Antibody variants against a VOC family protein

The target is a VOC family protein from Gammaproteobacteria.

Target sequence: MSVTSGVQHIGLSVSNLEESAEFFIKVLGWEEIKRREDYPAIFVKDDALTITLWKTQTEEPVKFDRKLNIGLHHLALRVKSKEALFQLVDVLKANKIEIEFEPTLIREGPSMHMMCYEPSGIRIEFYYPG

Starting antibody Fv, with heavy and light chains each numbered sequentially: VH: QVQLQESGPGLVKPSETLSLTCTVSGFSPHPSSDHWVRQAPGKGLEWLGVIYSSRSTTYNTPFTSRLTISVDTSKNQFSLKLSSVTAADTAVYYCARSDNDVIVHWGQGTLVTVSS VL: EIVLTQSPDFQSVTPKEKVTITCRASQSVGDDLHWYQQKPDQSPKLLIKHASELVSGIPSRFSGSGSGTDFTLTINSLEAEDAATYYCQQDLYVKLTFGQGTKLEIK

Predicted starting complex, target first:
Amino acid sequence: MSVTSGVQHIGLSVSNLEESAEFFIKVLGWEEIKRREDYPAIFVKDDALTITLWKTQTEEPVKFDRKLNIGLHHLALRVKSKEALFQLVDVLKANKIEIEFEPTLIREGPSMHMMCYEPSGIRIEFYYPG
Amino acid sequence: QVQLQESGPGLVKPSETLSLTCTVSGFSPHPSSDHWVRQAPGKGLEWLGVIYSSRSTTYNTPFTSRLTISVDTSKNQFSLKLSSVTAADTAVYYCARSDNDVIVHWGQGTLVTVSS
Amino acid sequence: EIVLTQSPDFQSVTPKEKVTITCRASQSVGDDLHWYQQKPDQSPKLLIKHASELVSGIPSRFSGSGSGTDFTLTINSLEAEDAATYYCQQDLYVKLTFGQGTKLEIK
Repeated sequence: MSVTSGVQHIGLSVSNLEESAEFFIKVLGWEEIKRREDYPAIFVKDDALTITLWKTQTEEPVKFDRKLNIGLHHLALRVKSKEALFQLVDVLKANKIEIEFEPTLIREGPSMHMMCYEPSGIRIEFYYPG
Repeated sequence: QVQLQESGPGLVKPSETLSLTCTVSGFSPHPSSDHWVRQAPGKGLEWLGVIYSSRSTTYNTPFTSRLTISVDTSKNQFSLKLSSVTAADTAVYYCARSDNDVIVHWGQGTLVTVSS
Repeated sequence: EIVLTQSPDFQSVTPKEKVTITCRASQSVGDDLHWYQQKPDQSPKLLIKHASELVSGIPSRFSGSGSGTDFTLTINSLEAEDAATYYCQQDLYVKLTFGQGTKLEIK
């Protein structure tokens, strides 16, 4: 039996706070649950996960780079159906989100995934586990 | 309420292309995809393929070389083309729509006979 | 390819009796197994989704059970209008498959 029981929340440092929040809220349908004016920060959630978005404290932040920076390689969010995964392609394109690749099988399947970059450049995966 | 209606010729000559259109009315509140399923006389249901909102398609393995499914969003229609038909392709053809991966909505079906 | 094998292929049944139809998958499909009813000259109609979830509007005499590879559709007290062909269907993968069907007739 593990001592932990899942993820309470994930904190992300973002260069484009409002745009990154709109990615979760308007593009993915998440709920804004809190704002902090002093940092600033915006907290968002879906059914299962809370993400806290914190604006970088410099005008010259180090950009996200999964190959060069220790830290996050990508964040994988579960989707509930194959159809939701394919529908995300349309939603992401309509909101001008950069798609790395569209839905494809993971090896022989049944799992499928796709990859994009949110407005601050953080790599986001959408994962259908099968 | 979603409704589907197949249309197209009921008789097709061998070696020609079977072409059907499905007209969809009503609104799907959940993610959906569009399917073709057929049923030869006295036989079971055979899934032919699917088209997703992204226009991605997947076909049942025996049909990959002969089948094309396409969509015309301006007319709320999706279509089936099955080339090089034989008598074995005689069947009732259904269009169908899924709701969160589960096929829920079916057209009434249209009989297509392949005969000289 | 996932093959779904139903049993029996055909059954002659008496009204008010309990009827059991099985579906076996060639590999696990989790609970991504659905049941359809098709009456003569009609389109299929969804009865049970995700192995055991009764669809709104379907009589409570219908129930489904199972997970993985072995699934059962039960009609607890058969009515005359239940004479039909029943199909299981999986959608775990993008390529869907149907079982071969089970035809129920009234004695």

Nothing here was measured in a binding experiment; all structures and outcomes are computed predictions.

Variant 1. Would changing heavy aspartate 99 to glutamate be worthwhile for binding?

Result: Yes, predicted binding improves. The starting antibody cannot be placed reliably on the target, so there are no earlier contacts to compare. Heavy Glu99, in CDR-H3, keeps the negative charge on a longer side chain but only grazes target Glu83, which hardly explains the gain. This variant becomes the parent sequence, the best so far and the basis for the next change.

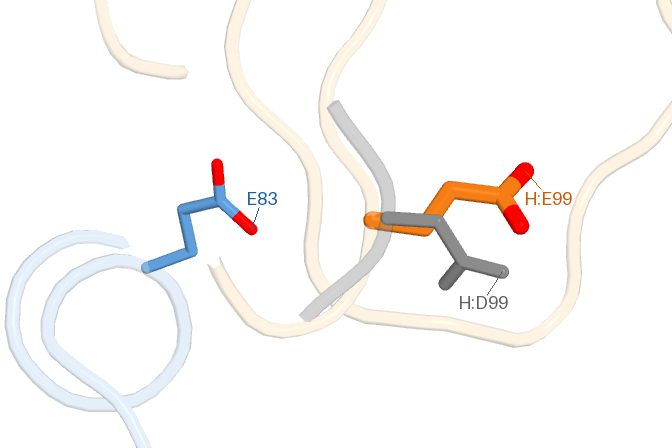
Heavy aspartate 99 to glutamate near target Glu83, with the old side chain gray, the new one orange and the target blue. In every panel, a dashed line is a polar contact in that particular model; the text goes by what most predictions agree on, which may be fewer bonds.

Variant 2. Is it true that changing light leucine 92 to tyrosine would impair recognition of the target?

Result: True, recognition is predicted to suffer badly. Light Leu92, in CDR-L3, rests against target loop residues Pro110 and Gly130. With tyrosine, the antibody has no dependable modelled position on the target, perhaps because the bulky ring does not fit there. Leucine stays.

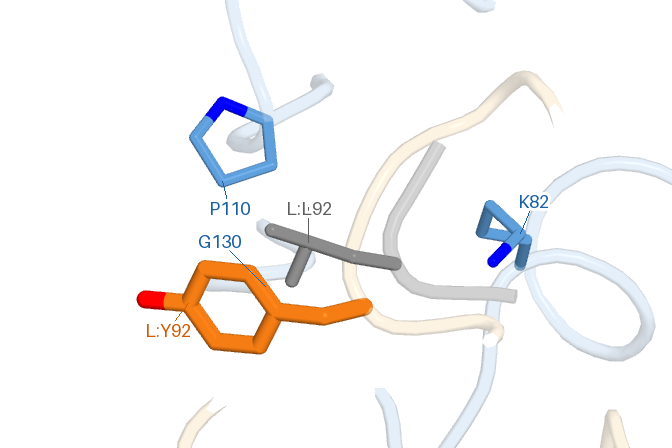
Light leucine 92 to tyrosine, with target Lys82, Pro110 and Gly130.

Variant 3. Is changing heavy serine 33 to alanine, together with light lysine 95 to leucine, harmful or helpful?

Result: Helpful, according to the prediction. In CDR-H1, heavy Ala33 gives up serine's hydrogen bond to target Glu83 but still lies against it. Light position 95, in CDR-L3, makes no consistent target contact before or after. Heavy Tyr52 gains contact with target Lys82, while light Tyr93 and Val94 lose their packing against target Gly109 and Lys82, respectively. This comparison cannot credit either change alone, and both enter the parent sequence.

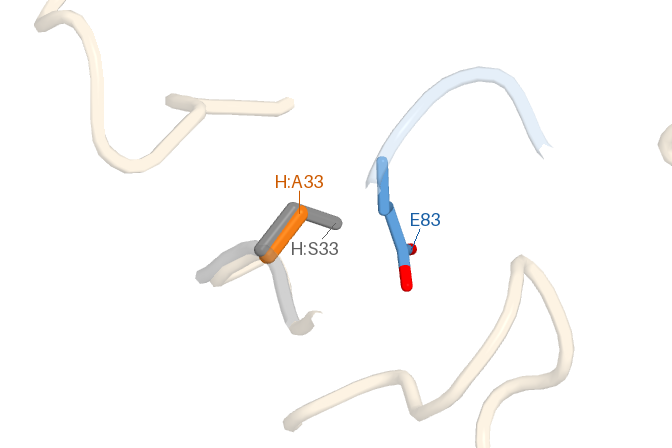
Heavy serine 33 to alanine, beside target Glu83.

Variant 4. With heavy alanine 33 changed back to serine, does the variant retain, exceed or fall short of the binding of the parent sequence?

Result: Its predicted binding falls short. Serine keeps the packing against target Glu83 and adds side-chain and backbone hydrogen bonds to it. Those bonds may not repay the cost of stripping water from the hydroxyl. Since only this position differs, the comparison isolates a preference for alanine, which is kept.

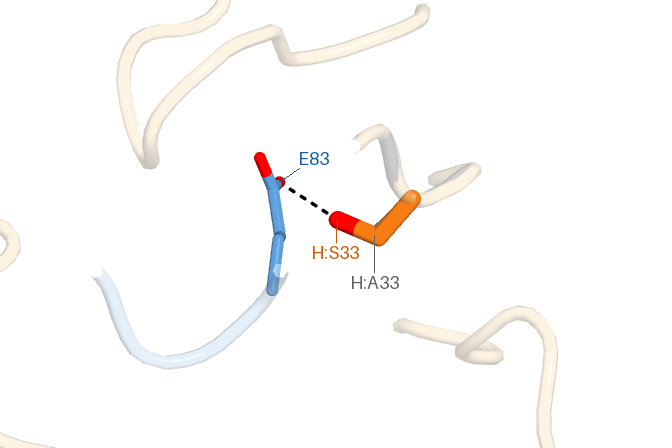
Heavy alanine 33 to serine, beside target Glu83.

Variant 5. After changing heavy asparagine 100 to tyrosine, does the antibody bind more or less tightly?

Result: Less tightly, as modelled. Either residue at this CDR-H3 position makes a backbone hydrogen bond to target Glu83. The ring adds no contact, and the contacts do not account for the decline. The parent sequence keeps asparagine.

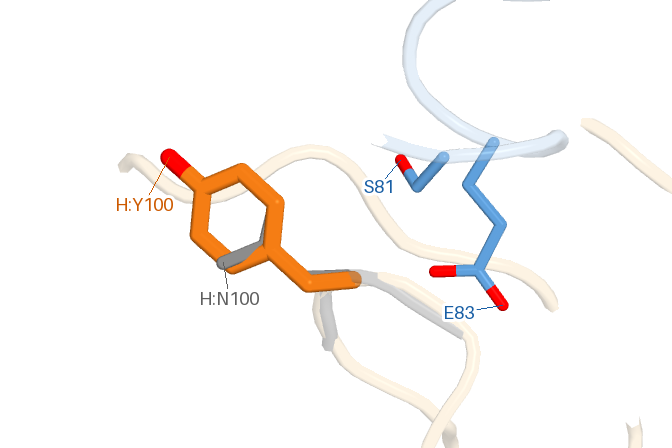
Heavy asparagine 100 to tyrosine, with target Ser81 and Glu83.

Variant 6. Is binding increased, decreased or unchanged by changing light aspartate 32 to histidine?

Result: Increased, in the prediction. In CDR-L1, light Asp32 brushes target Tyr128 and Gly130, whereas histidine brushes only Tyr128. The benefit may be indirect, since light Leu92 gains a backbone hydrogen bond to target Tyr128. Histidine is carried forward.

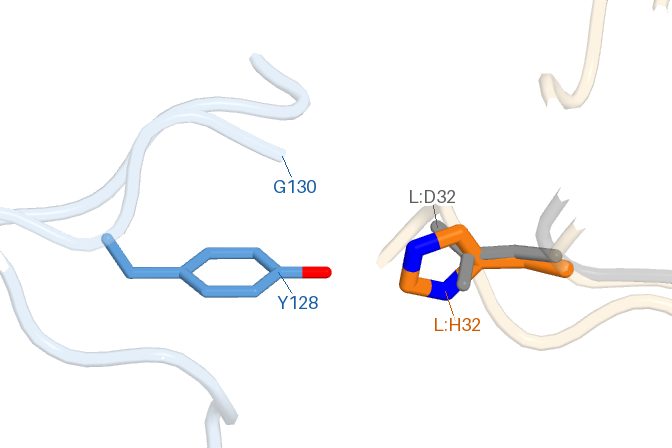
Light aspartate 32 to histidine, with target Tyr128 and Gly130.

Variant 7. If light histidine 32 were changed to leucine, would that be worth keeping?

Result: No, predicted binding declines sharply. Leucine only skims target Tyr128 and Gly130. Light Leu92 loses its backbone hydrogen bond to target Tyr128, and heavy Tyr52 no longer rests on target Lys82. Leucine also lacks aspartate's charge, so histidine probably offers more than charge removal, perhaps a flat, polar ring that positions its neighbours. Histidine stays.

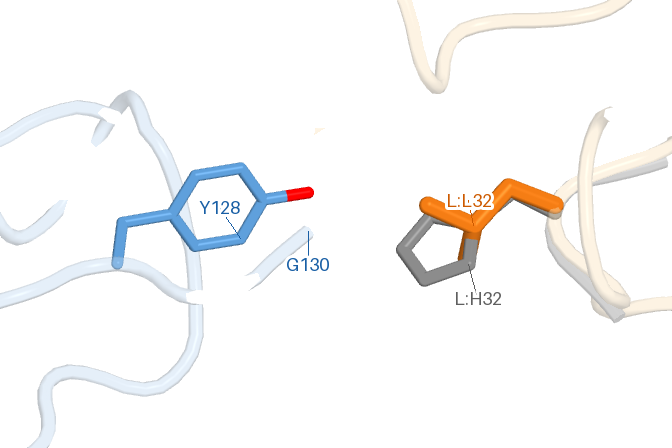
Light histidine 32 to leucine, with target Tyr128 and Gly130.

Variant 8. Changing heavy alanine 33 to serine and light leucine 92 to glycine would impair recognition. True?

Result: True, and the predicted loss is large. Heavy Ser33 again hydrogen-bonds to target Glu83. Light Gly92 scarcely reaches target Pro110, losing leucine's packing and its backbone bond to target Tyr128. Light His32 gains packing and a hydrogen bond with target Gly130, while heavy Asp101 stops packing against target Glu83. Serine alone costs less in variant 4, suggesting that losing leucine adds to the damage, although glycine is not tested separately. Neither change is kept.

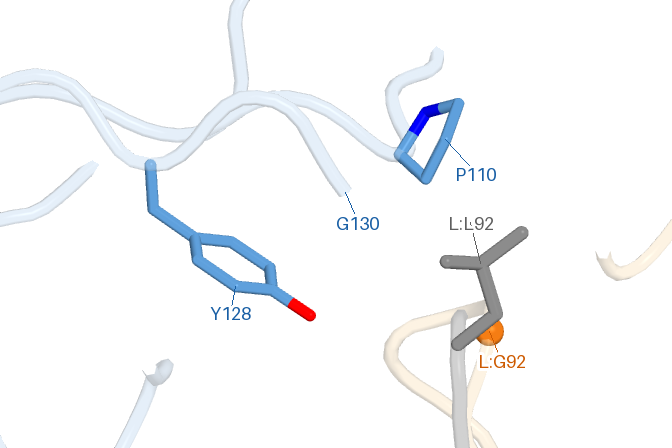
Light leucine 92 to glycine, with target Pro110, Tyr128 and Gly130.

Variant 9. Is changing heavy serine 54 to tyrosine harmful or helpful?

Result: Harmful, by the computed outcome. Heavy Ser54, in CDR-H2, sits against Phe86 and Val89 on a target helix. Tyrosine keeps the Val89 contact and reaches target Asp90, Lys93 and Glu102, hydrogen-bonding to the last two, but leaves Phe86. Contacts with charged residues that water already solvates well may be a poor trade for a close fit on a nonpolar patch. Serine stays.

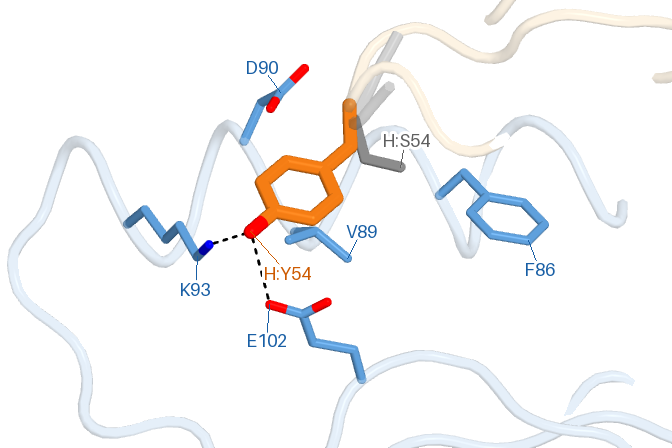
Heavy serine 54 to tyrosine, with target Phe86, Val89, Asp90, Lys93 and Glu102.

Variant 10. With heavy aspartate 101 changed to threonine, does binding match, exceed or fall short of that of the parent sequence?

Result: It is predicted to fall far short. Heavy Asp101, in CDR-H3, nestles against target Ser81, Lys82 and Glu83. It forms a salt bridge with Lys82 and hydrogen-bonds to the backbone of Lys82 and Glu83. Threonine retains only the Ser81 contact and a bond from its own backbone to Glu83. Heavy Asn100 and light Leu92 lose their backbone bonds to the target, though light Tyr93 gains one to target Lys82 and light His32 meets target Gly130. Aspartate likely suits this spot because the backbone NH groups at the start of a helix welcome a negative charge, even with target Glu83 close by. It is retained.

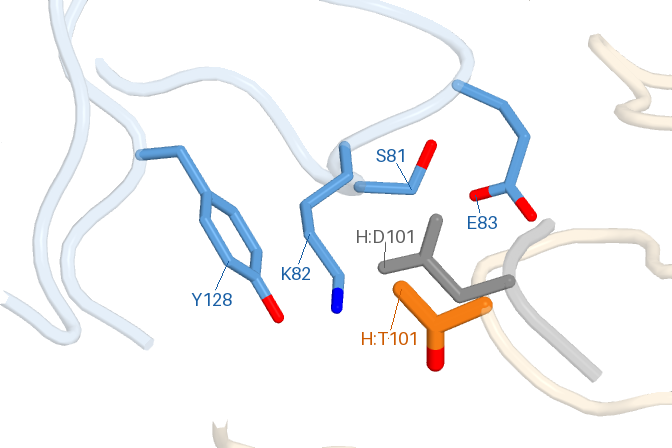
Heavy aspartate 101 to threonine, with target Ser81, Lys82, Glu83 and Tyr128.

Variant 11. After changing heavy threonine 58 to tyrosine, does the antibody hold the target more or less tightly?

Result: More tightly, the prediction suggests. Heavy Thr58, in CDR-H2, has no lasting contact with the target, whereas tyrosine reaches target Phe86. Packing between aromatic side chains plausibly buries more nonpolar surface. Light Val94 also regains contact with target Lys82, while heavy Asp101 loses its packing against target Glu83 but keeps its hydrogen bonds. Tyrosine joins the parent sequence.

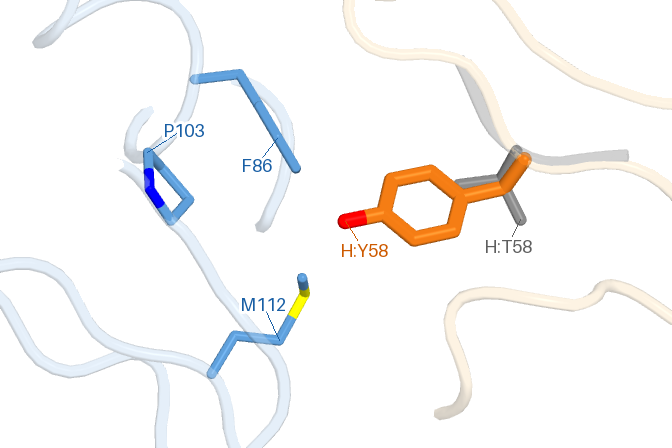
Heavy threonine 58 to tyrosine, with target Phe86, Pro103 and Met112.

Variant 12. Does changing heavy serine 32 to glutamine leave binding increased, decreased or unchanged?

Result: About unchanged, as computed. Both residues at this CDR-H1 position make only glancing contact with target Glu83, so the extra length seems to find nothing to engage. The parent sequence keeps serine.

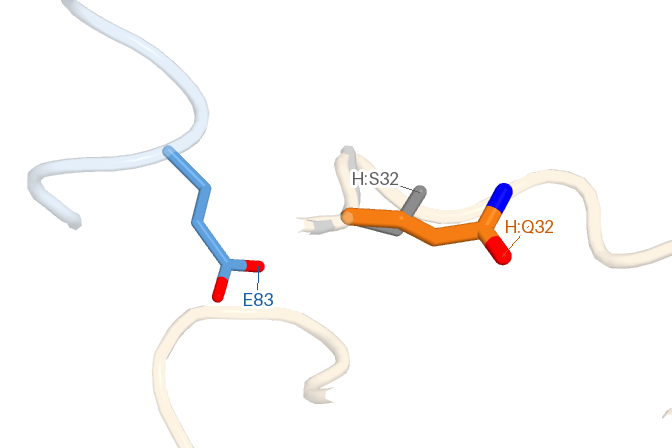
Heavy serine 32 to glutamine, near target Glu83.

Variant 13. Would changing heavy alanine 33 to tyrosine be worth adopting?

Result: No, predicted binding declines. Tyrosine still lies against target Glu83, and adds contact with Phe86 and a hydrogen bond to the backbone of Gln87. However, heavy Tyr52 loses its packing against target Lys82 and Glu83, and heavy Ser54 loses target Val89. The ring seems to make its contacts at the expense of CDR-H2. Alanine stays.

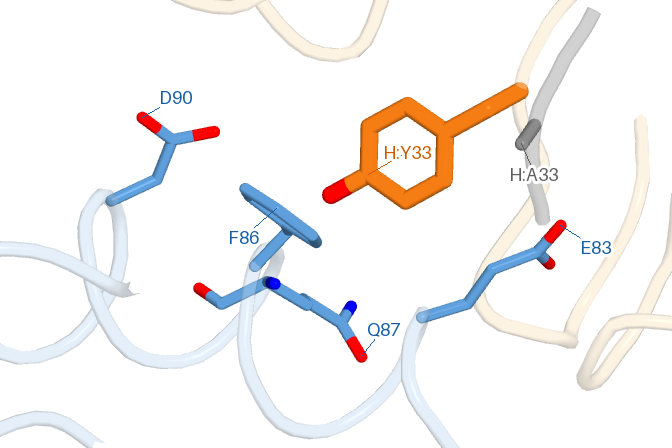
Heavy alanine 33 to tyrosine, with target Glu83, Phe86, Gln87 and Asp90.

Variant 14. Is it true that changing heavy serine 32 to glutamate and heavy aspartate 101 to alanine would impair recognition?

Result: True, modelled recognition is much poorer. Heavy Glu32, like serine, only grazes target Glu83. Heavy Ala101 keeps its backbone bond to that residue but has none of aspartate's packing, side-chain hydrogen bonds or salt bridge. Heavy Asn100 also loses its bond to target Glu83, and light Val94 comes away from target Met112. Variant 10 makes the missing aspartate the likelier cause, but glutamate may contribute. Both changes are dropped.

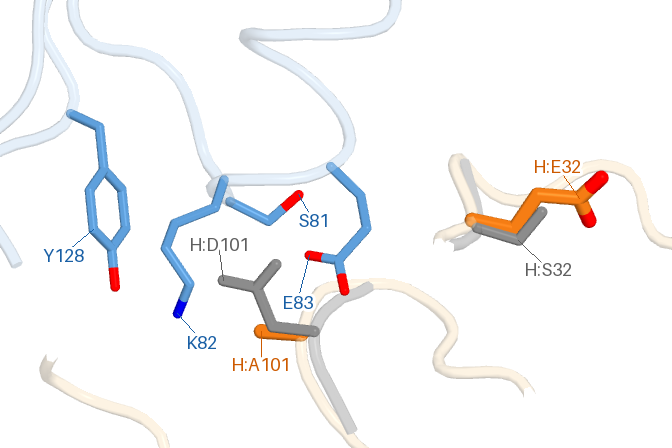
Heavy aspartate 101 to alanine and heavy serine 32 to glutamate, with target Ser81, Lys82, Glu83 and Tyr128.

Variant 15. Is changing heavy aspartate 101 to arginine harmful or helpful?

Result: Very harmful, in the prediction. No reliable arrangement of the complex emerges, so arginine's contacts are unknown. A long, positive side chain would probably repel target Lys82 and could not accept the hydrogen bonds that aspartate takes from the target backbone. The parent sequence stands.

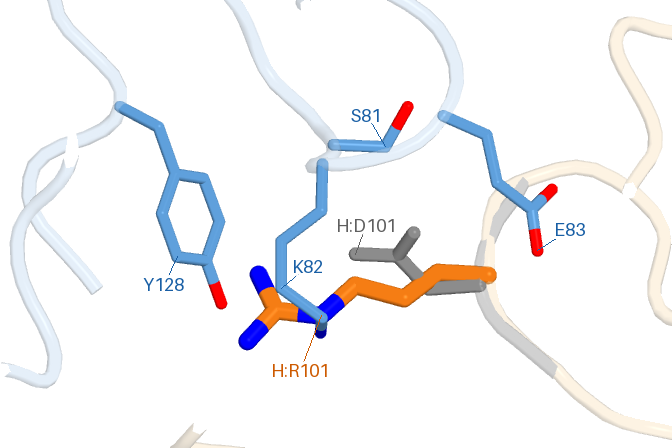
Heavy aspartate 101 to arginine, laid onto the pose of the parent sequence, with target Ser81, Lys82, Glu83 and Tyr128.

The best design overall is variant 11. It combines heavy serine 33 to alanine, threonine 58 to tyrosine and aspartate 99 to glutamate with light aspartate 32 to histidine and lysine 95 to leucine. It is predicted to bind far better than the starting antibody, through a confidently modelled interface.

Final sequence: VH: QVQLQESGPGLVKPSETLSLTCTVSGFSPHPSADHWVRQAPGKGLEWLGVIYSSRSTYYNTPFTSRLTISVDTSKNQFSLKLSSVTAADTAVYYCARSENDVIVHWGQGTLVTVSS VL: EIVLTQSPDFQSVTPKEKVTITCRASQSVGDHLHWYQQKPDQSPKLLIKHASELVSGIPSRFSGSGSGTDFTLTINSLEAEDAATYYCQQDLYVLLTFGQGTKLEIK

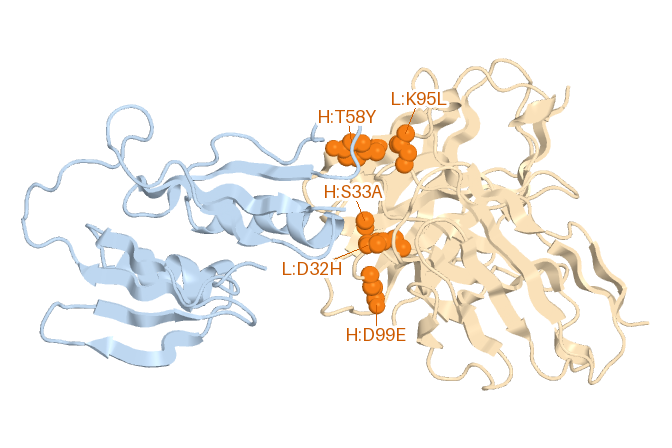
The whole final complex, with the target pale blue, the antibody pale orange and side chains that differ from the start as orange spheres.

The predictions favor a binder that grips the target helix from Lys82 to Asp90, along with the loop around Pro110. At the start of that helix, they call for aspartate at heavy 101, pairing with target Lys82 and bonding to the backbone. Farther along, they favor aromatic heavy Tyr52 and Tyr58 against target Phe86, with small, nonpolar alanine at heavy 33 and compact serine at heavy 54. In the light chain, they favor medium-sized, nonpolar Leu92 against target Pro110 and Gly130, apparently supported by light His32. Heavy Glu99 and Asn100 are also preferred, for reasons the contacts leave unclear.

The predictions argue against replacing heavy Asp101 or light Leu92, against leucine at light 32, and against tyrosine at heavy 33, 54 or 100. Extra contacts alone are no guide: added bulk is favored at heavy 58, which previously has no steady target contact, but not where a small residue already sits against the helix.